Interviewer: The target is a histidine phosphatase family protein from Alphaproteobacteria: MALTLLRHTTPDVAPGICYGRTDLDVVDTFAEEAARVVVSLPRIDRIFSSPLMRCASLADFVGEQTGLSPIRDDRLIEMDFGRWEMQAWGDLPRHELDAWANDFLDARPHGGESVAELTARTRAAIS

The starting nanobody, numbered sequentially along its chain, is: QVQLQESGGGLVQAGGSLRLSCTASGRGQGLPLMGWFRQAPGKDREFVAAISWSGGSTDNAGSVKGRFTISRDNAKNTVYLQMNSLKPEDTAVYYCAAAFQLETRSPNGYAYWGQGTQVTVSS

Modelled complex:
Amino acid sequence: MALTLLRHTTPDVAPGICYGRTDLDVVDTFAEEAARVVVSLPRIDRIFSSPLMRCASLADFVGEQTGLSPIRDDRLIEMDFGRWEMQAWGDLPRHELDAWANDFLDARPHGGESVAELTARTRAAIS
Amino acid sequence: QVQLQESGGGLVQAGGSLRLSCTASGRGQGLPLMGWFRQAPGKDREFVAAISWSGGSTDNAGSVKGRFTISRDNAKNTVYLQMNSLKPEDTAVYYCAAAFQLETRSPNGYAYWGQGTQVTVSS
């Protein structure tokens, strides 16, 4: 069994903004970006996708090109950054950033998900 | 607490070279992206170069491509900017920065910043 991982295309958000579970759409160059992704794909039999628009849009594009119907899986949603969502990384509270940096796997200073929680649900999705 | 400290700035003649260093403390170099920015008097802070924590991916601004090389030594928790063929236009305060994102040229994407080191290139 082979697994190919794809990152979503450019989201419609200013550079340097923290996002994870926020449901951002894609920019107007999406079709060009998605076409480049499809050119480099190996042969695939199944498509799984986060339900977030930026991921689902790419999955639907690939599905159209391959004749496959993508399956949505909430466990593939990006990390929930809680209160940090939609703020610039440079504007985040210093002590919260330090708490995260000092305990990267388990800390949740933003009130969202830890890296450990994200890892567990992602591993469950691909097993 | 994460702290970044730059060193290696100074005065140099055009055509010369300098090597800047940035040493991280607190959590060390565990952040995914380390980069250099610069700010000339009266101008906005400008992206110079960035390097992934593994060292396998680098990004250089067009204005310094071919002249500046970013590198890192994880054992010393240090990131370097080798600046060759310096021009008066390179005169600026140089800032080291760290980000949790995998790639960004935006100052807004960098969470930690050093105090800056002055580089002055005389003609």
């Amino acid at each position: 069994m082979a697994l190919t991982l794809l990152r979503h295309t450019t989201p419609d958000v200013a550079p340097g903004i923290c996002y994870g579970r926020t449901d951002l759409d894609v920019v107007d160059t999406f079709a060009e970006e998605a076409a480049r992704v499809v050119v480099s794909l190996p042969r695939i039999d199944r498509i799984f996708s986060s339900p977030l628009m930026r991921c689902a849009s790419l999955a639907d594009f690939v599905g159209e090109q391959t004749g496959l119907s993508p399956i949505r899986d909430d466990r593939l949603i990006e990390m929930d950054f809680g209160r940090w969502e939609m703020q610039a990384w440079g504007d985040l509270p210093r002590h919260e950033l330090d708490a995260w940096a000092n305990d990267f796997l388990d800390a949740r200073p933003h009130g969202g998900e830890s890296v450990a929680e994200l890892t567990a649900r992602t591993r469950a999705a691909i097993s | 607490q994460v702290q970044l400290q730059e060193s290696g700035g100074g005065l140099v003649q055009a055509g010369g070279s300098l090597r800047l260093s940035c040493t991280a403390s607190g959590r060390g170099q565990g952040l995914p992206l380390m980069g250099w920015f610069r700010q000339a008097p009266g101008k906005d802070r400008e992206f110079v170069a960035a390097i992934s924590w593994s060292g396998g991916s680098t990004d250089n601004a067009g204005s310094v491509k071919g002249r500046f090389t970013i590198s890192r030594d994880n054992a010393k928790n240090t990131v370097y900017l080798q600046m060759n063929s310096l021009k008066p236009e390179d005169t600026a305060v140089y800032y080291c920065a760290a980000a949790f994102q995998l790639e960004t040229r935006s100052p807004n994407g960098y969470a930690y910043w050093g105090q800056g080191t002055q580089v002055t290139v005389s003609s």

Designer: The structures and binding effects are all predictions and may be mistaken.

Interviewer: What does Phe100Asp/Gln101Asn do in the binder's CDR3 loop?

Designer: Phe100 rests against target Trp89, Leu97, Trp100 and Phe104, and Gln101 against Trp89. The pair is predicted to impair binding severely relative to the starting design, our template. No reliable pose emerges. A charged aspartate probably suits that hydrophobic patch poorly, though Asn101 may contribute.

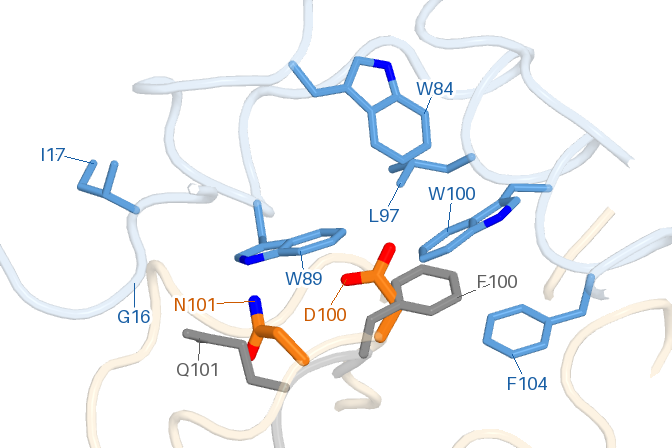
Phe100Asp/Gln101Asn is overlaid on the template's pose, with old side chains gray, new ones orange and target residues, including Trp89 and Trp100, blue. Dashes in these pictures mark polar contacts in a single prediction; the text goes by what most predictions agree on, which may be fewer bonds.

Interviewer: And Tyr112Leu?

Designer: Tyr112 lies against target Arg94 and Leu97, hydrogen bonding to Asp98 and the backbones of Leu97 and Asp98. Leucine is predicted to be very harmful, leaving the pose uncertain. Its branched side chain may be a poor substitute for a flat ring.

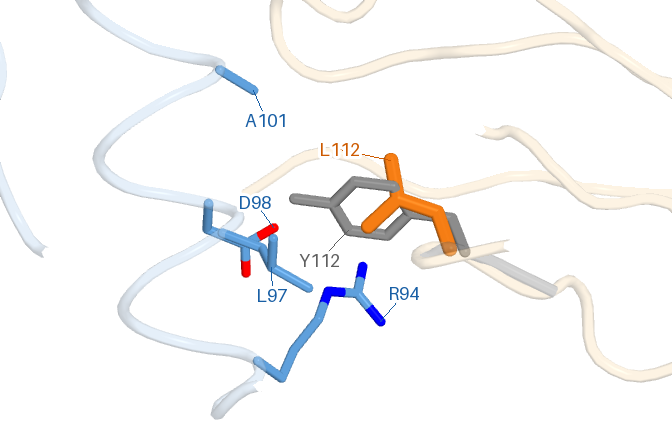
Tyr112Leu appears with target Arg94, Leu97 and Asp98.

Interviewer: What about Ser106Thr/Tyr110Ser?

Designer: Ser106 contacts target Pro15, while Tyr110 grazes Trp89 and Gly90. This variant is predicted to impair binding greatly. The binder shifts, bringing its Ser110, Leu31 and Pro32 against target Leu97, Ala101 and Phe104, respectively. Thr106 has no stable partner, and binder Asn108 loses its backbone hydrogen bonds to Trp89 and Gly90, which may outweigh the gains.

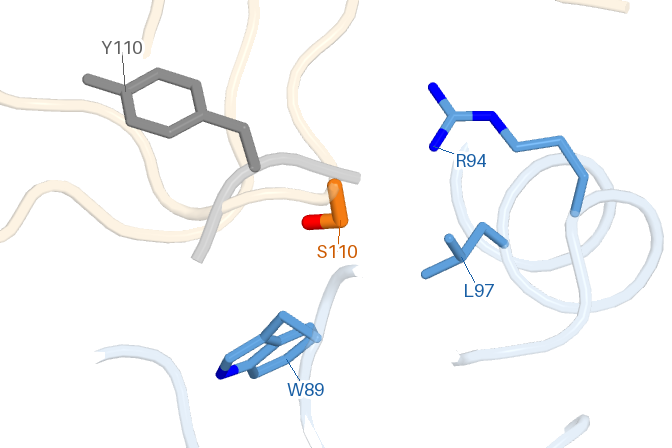
Tyr110Ser is shown with target Trp89, Arg94 and Leu97.

Interviewer: How does Phe100Trp/Asn108Gln fare?

Designer: Phe100 occupies the hydrophobic patch, and Asn108 touches target Ala88 besides making those backbone bonds. The pair is predicted to be harmful. Gln108 keeps the bonds but loses Ala88, the new tryptophan loses Leu97, and binder Tyr112 stops bonding to Asp98. Perhaps the larger side chains unsettle the loop.

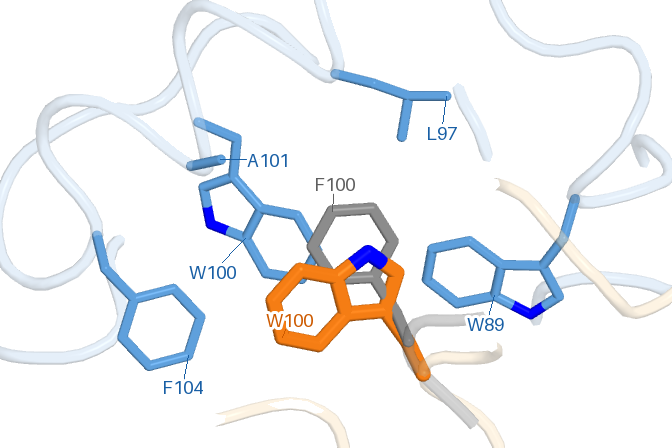
Phe100Trp sits among target Trp89, Leu97, Trp100 and Phe104.

Interviewer: What happens with Phe100Trp/Tyr110Arg/Tyr112Arg?

Designer: The original rings meet the target's hydrophobic patch, skim Trp89 and Gly90, and lean on Arg94 and Leu97, respectively. Replacing them is predicted to impair binding sharply, with no dependable pose. Added positive charge near target Arg94 is one possible cause.

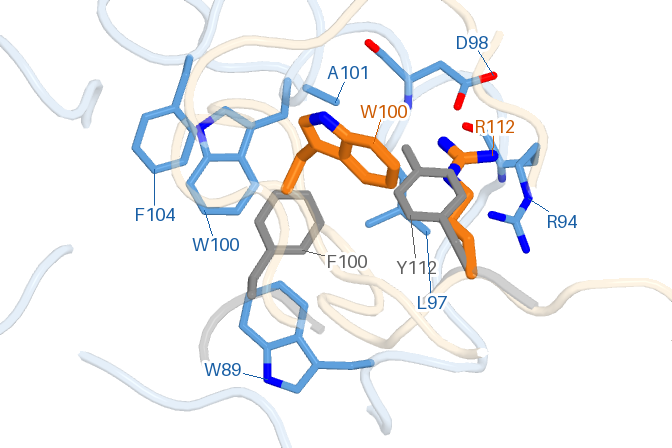
Phe100Trp/Tyr112Arg is overlaid on the template's pose near target Trp89, Arg94 and Leu97.

Interviewer: And Phe100Leu/Asn108Lys/Gly109Ile?

Designer: Phe100 and Asn108 both engage target Trp89, while Gly109 brushes it and Gly16. The combination is predicted to be very harmful, and its placement is unresolved. Leucine may cover the patch less fully, or isoleucine may crowd the loop.

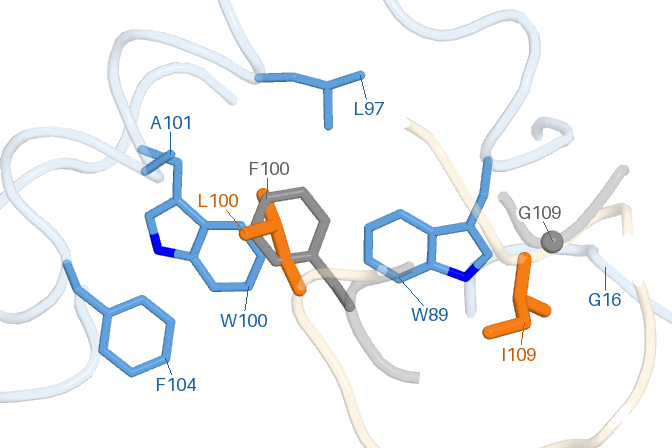
Phe100Leu/Gly109Ile appears with target Gly16, Trp89 and Trp100.

Interviewer: What of Phe100Arg/Asn108Arg/Tyr112Ile?

Designer: The old residues hold the target's hydrophobic patch, the backbone of Trp89 and Gly90, and the surface around Leu97. This variant is predicted to impair binding heavily. It has no convincing pose, plausibly because three anchors change together.

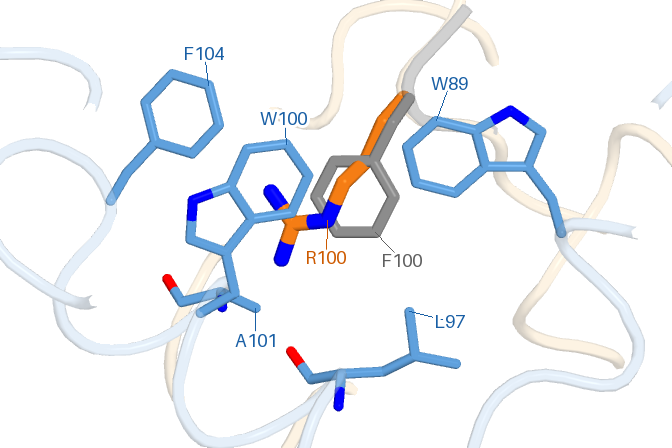
Phe100Arg is placed on the template's pose beside target Trp89, Trp100 and Phe104.

Interviewer: What does Thr104Ile do?

Designer: Binder Thr104 only just reaches target Gly16. Isoleucine is predicted to be harmless, with no advantage, so the template stays. It meets target Pro15, but binder Phe100 loses Leu97 and Gln101 loses Trp89, so the effects may cancel.

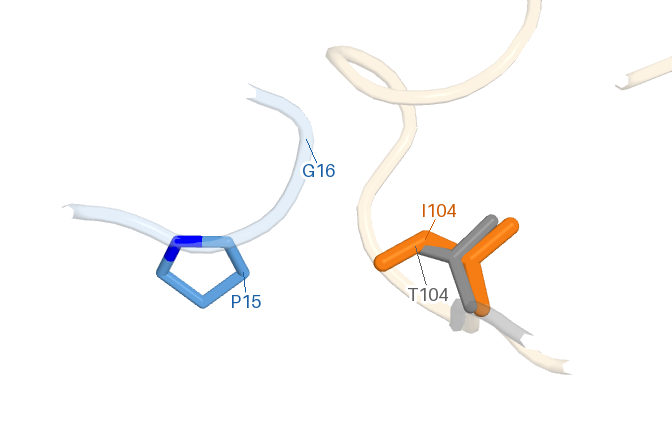
Thr104Ile is drawn with target Pro15 and Gly16.

Interviewer: How about Arg27Ser/Ser106Asp/Tyr110Arg?

Designer: Arg27, in CDR1, lightly touches target Asn102, Ser106 meets Pro15, and Tyr110 skims Trp89 and Gly90. These replacements are predicted to be highly harmful. Without a trustworthy pose, the contacts cannot say why.

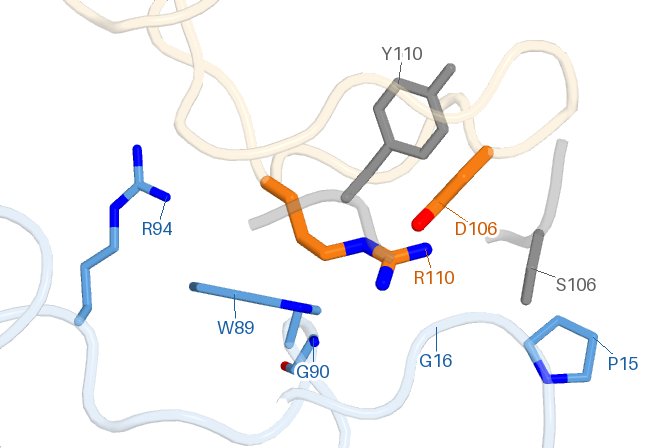
Ser106Asp/Tyr110Arg appears with target Pro15, Trp89 and Arg94.

Interviewer: And Phe100Arg/Asn108Met/Ala111Arg?

Designer: Phe100 and Ala111 share target Leu97, while Asn108 bonds to Trp89 and Gly90. The variant is predicted to impair binding severely, and no clear pose results. Two arginines are probably costly to bury against this nonpolar surface.

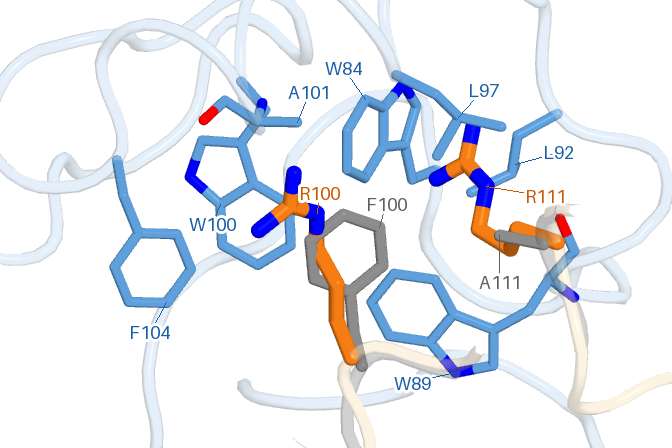
Phe100Arg/Ala111Arg is overlaid on the template's pose near target Trp89, Leu97 and Trp100.

Interviewer: What comes of Gln101Ser/Tyr112Phe?

Designer: Gln101 touches target Trp89, and Tyr112 engages Arg94, Leu97 and Asp98. The pair is predicted to improve binding and becomes the template. Ser101 has no stable contact. Phe112 keeps the packing without the hydrogen bonds, while target Asp98 now meets binder Gln1 and bonds to Val2's backbone. Given the leucine result, the ring seems to matter more than the hydroxyl, though neither replacement can claim the gain alone.

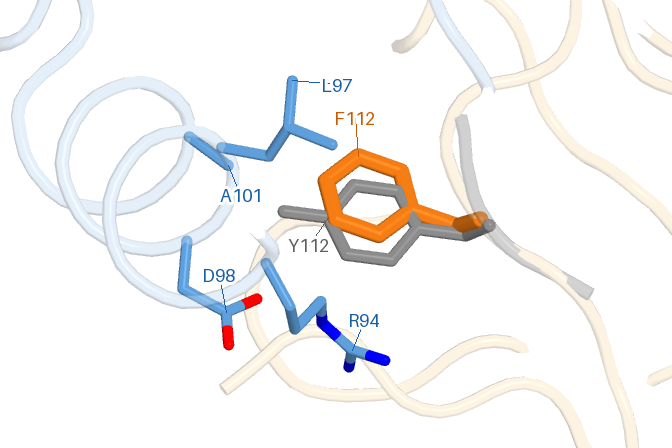
Tyr112Phe is shown with target Arg94, Leu97 and Asp98.

Interviewer: On that template, what about Thr104Ser/Gly109Gln?

Designer: Thr104 now lacks a consistent partner, and Gly109 grazes target Gly16 and Trp89. The pair is predicted to be very harmful, with no reliable pose. Glutamine may be too large for that space.

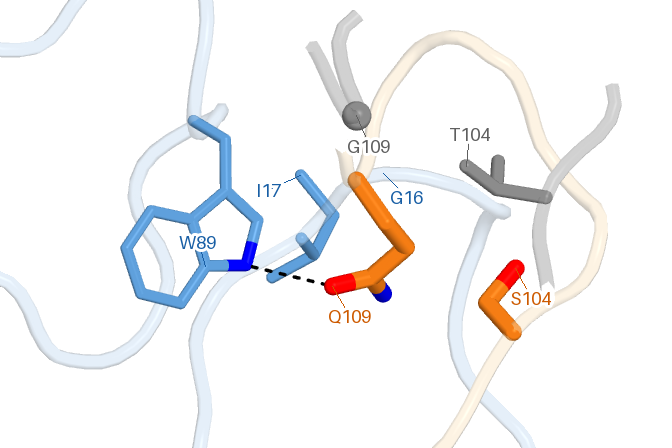
Thr104Ser/Gly109Gln appears with target Gly16, Ile17 and Trp89.

Interviewer: And Gly109Ala?

Designer: Replacing that same glycine beside target Gly16 and Trp89 is predicted to leave binding about unchanged, and the template stays. Alanine keeps both light contacts, while binder Glu103 reaches Pro15 and bonds to Gly16's backbone. A methyl group apparently fits.

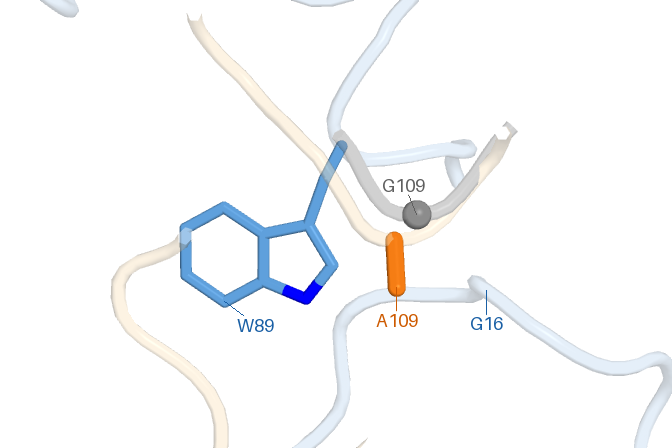
Gly109Ala is drawn with target Gly16 and Trp89.

Interviewer: How does Pro32Ile fare?

Designer: Pro32, in CDR1, makes no lasting target contact. The replacement is predicted to be helpful and joins the template. Ile32 makes none either, but binder Gln29 now lies against target Phe104 and hydrogen bonds to the backbones of Ala101 and Phe104. Removing proline may let the loop settle closer.

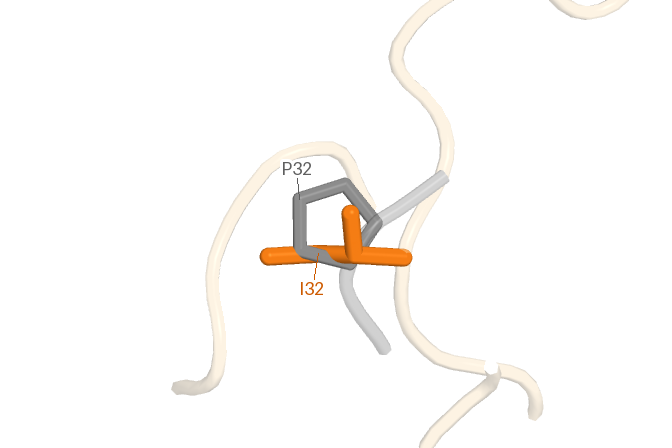
Pro32Ile is shown with no target residue near enough to draw.

Interviewer: What about Leu102Asp/Thr104Gly/Gly109Ala?

Designer: Leu102 and Thr104 have no regular target partners, and Gly109 brushes Gly16 and Trp89. Together the replacements are predicted to improve binding, and all are kept. Asp102 forms a salt bridge with target Arg7, Gly104 stays unengaged, and Ala109 retains the light contacts. Binder Ser101 gains Trp89 and Glu103 bonds to Gly16's backbone, while Phe112 loses a contact with Asp98. The charge pairing plausibly helps, but no variant isolates it.

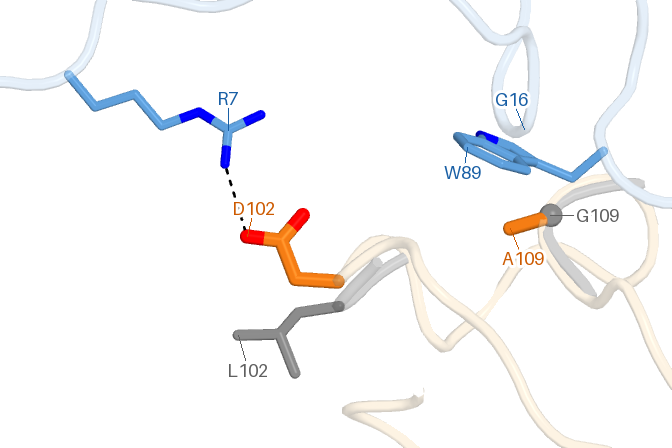
Leu102Asp/Gly109Ala appears with target Arg7, Gly16 and Trp89.

Interviewer: Which design is best overall?

Designer: The one carrying Pro32Ile/Gln101Ser/Leu102Asp/Thr104Gly/Gly109Ala/Tyr112Phe, a set predicted to improve binding greatly over the start: QVQLQESGGGLVQAGGSLRLSCTASGRGQGLILMGWFRQAPGKDREFVAAISWSGGSTDNAGSVKGRFTISRDNAKNTVYLQMNSLKPEDTAVYYCAAAFSDEGRSPNAYAFWGQGTQVTVSS

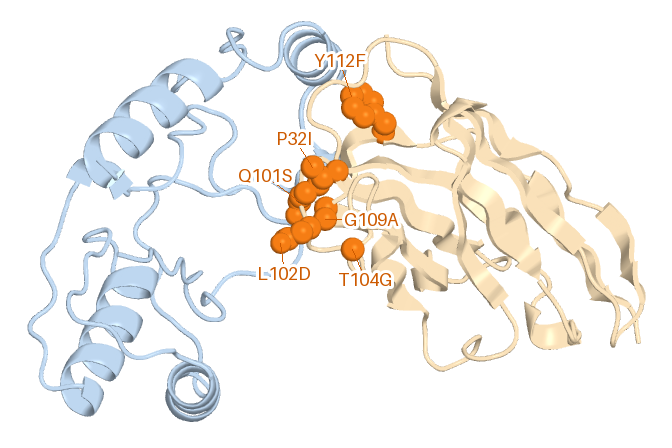
The final complex shows the target pale blue, the binder pale orange and the changed side chains as orange spheres.

Interviewer: What does this target want from a binder?

Designer: The predictions favor phenylalanine at binder position 100, against target Trp89, Leu97, Trp100 and Phe104, and an aromatic ring at 112, against Arg94 and Leu97. They favor keeping Asn108, whose backbone pairs with target Trp89 and Gly90, and small residues at 106, 109 and 111. Around that core, they favor aspartate at 102, facing target Arg7, and isoleucine at 32, which seems to help binder Gln29 engage.

They disfavor losing the ring at 112, charge at 100, bulk at 109 and replacing Tyr110, although only the ring loss appears as a lone replacement, so the other warnings are less certain.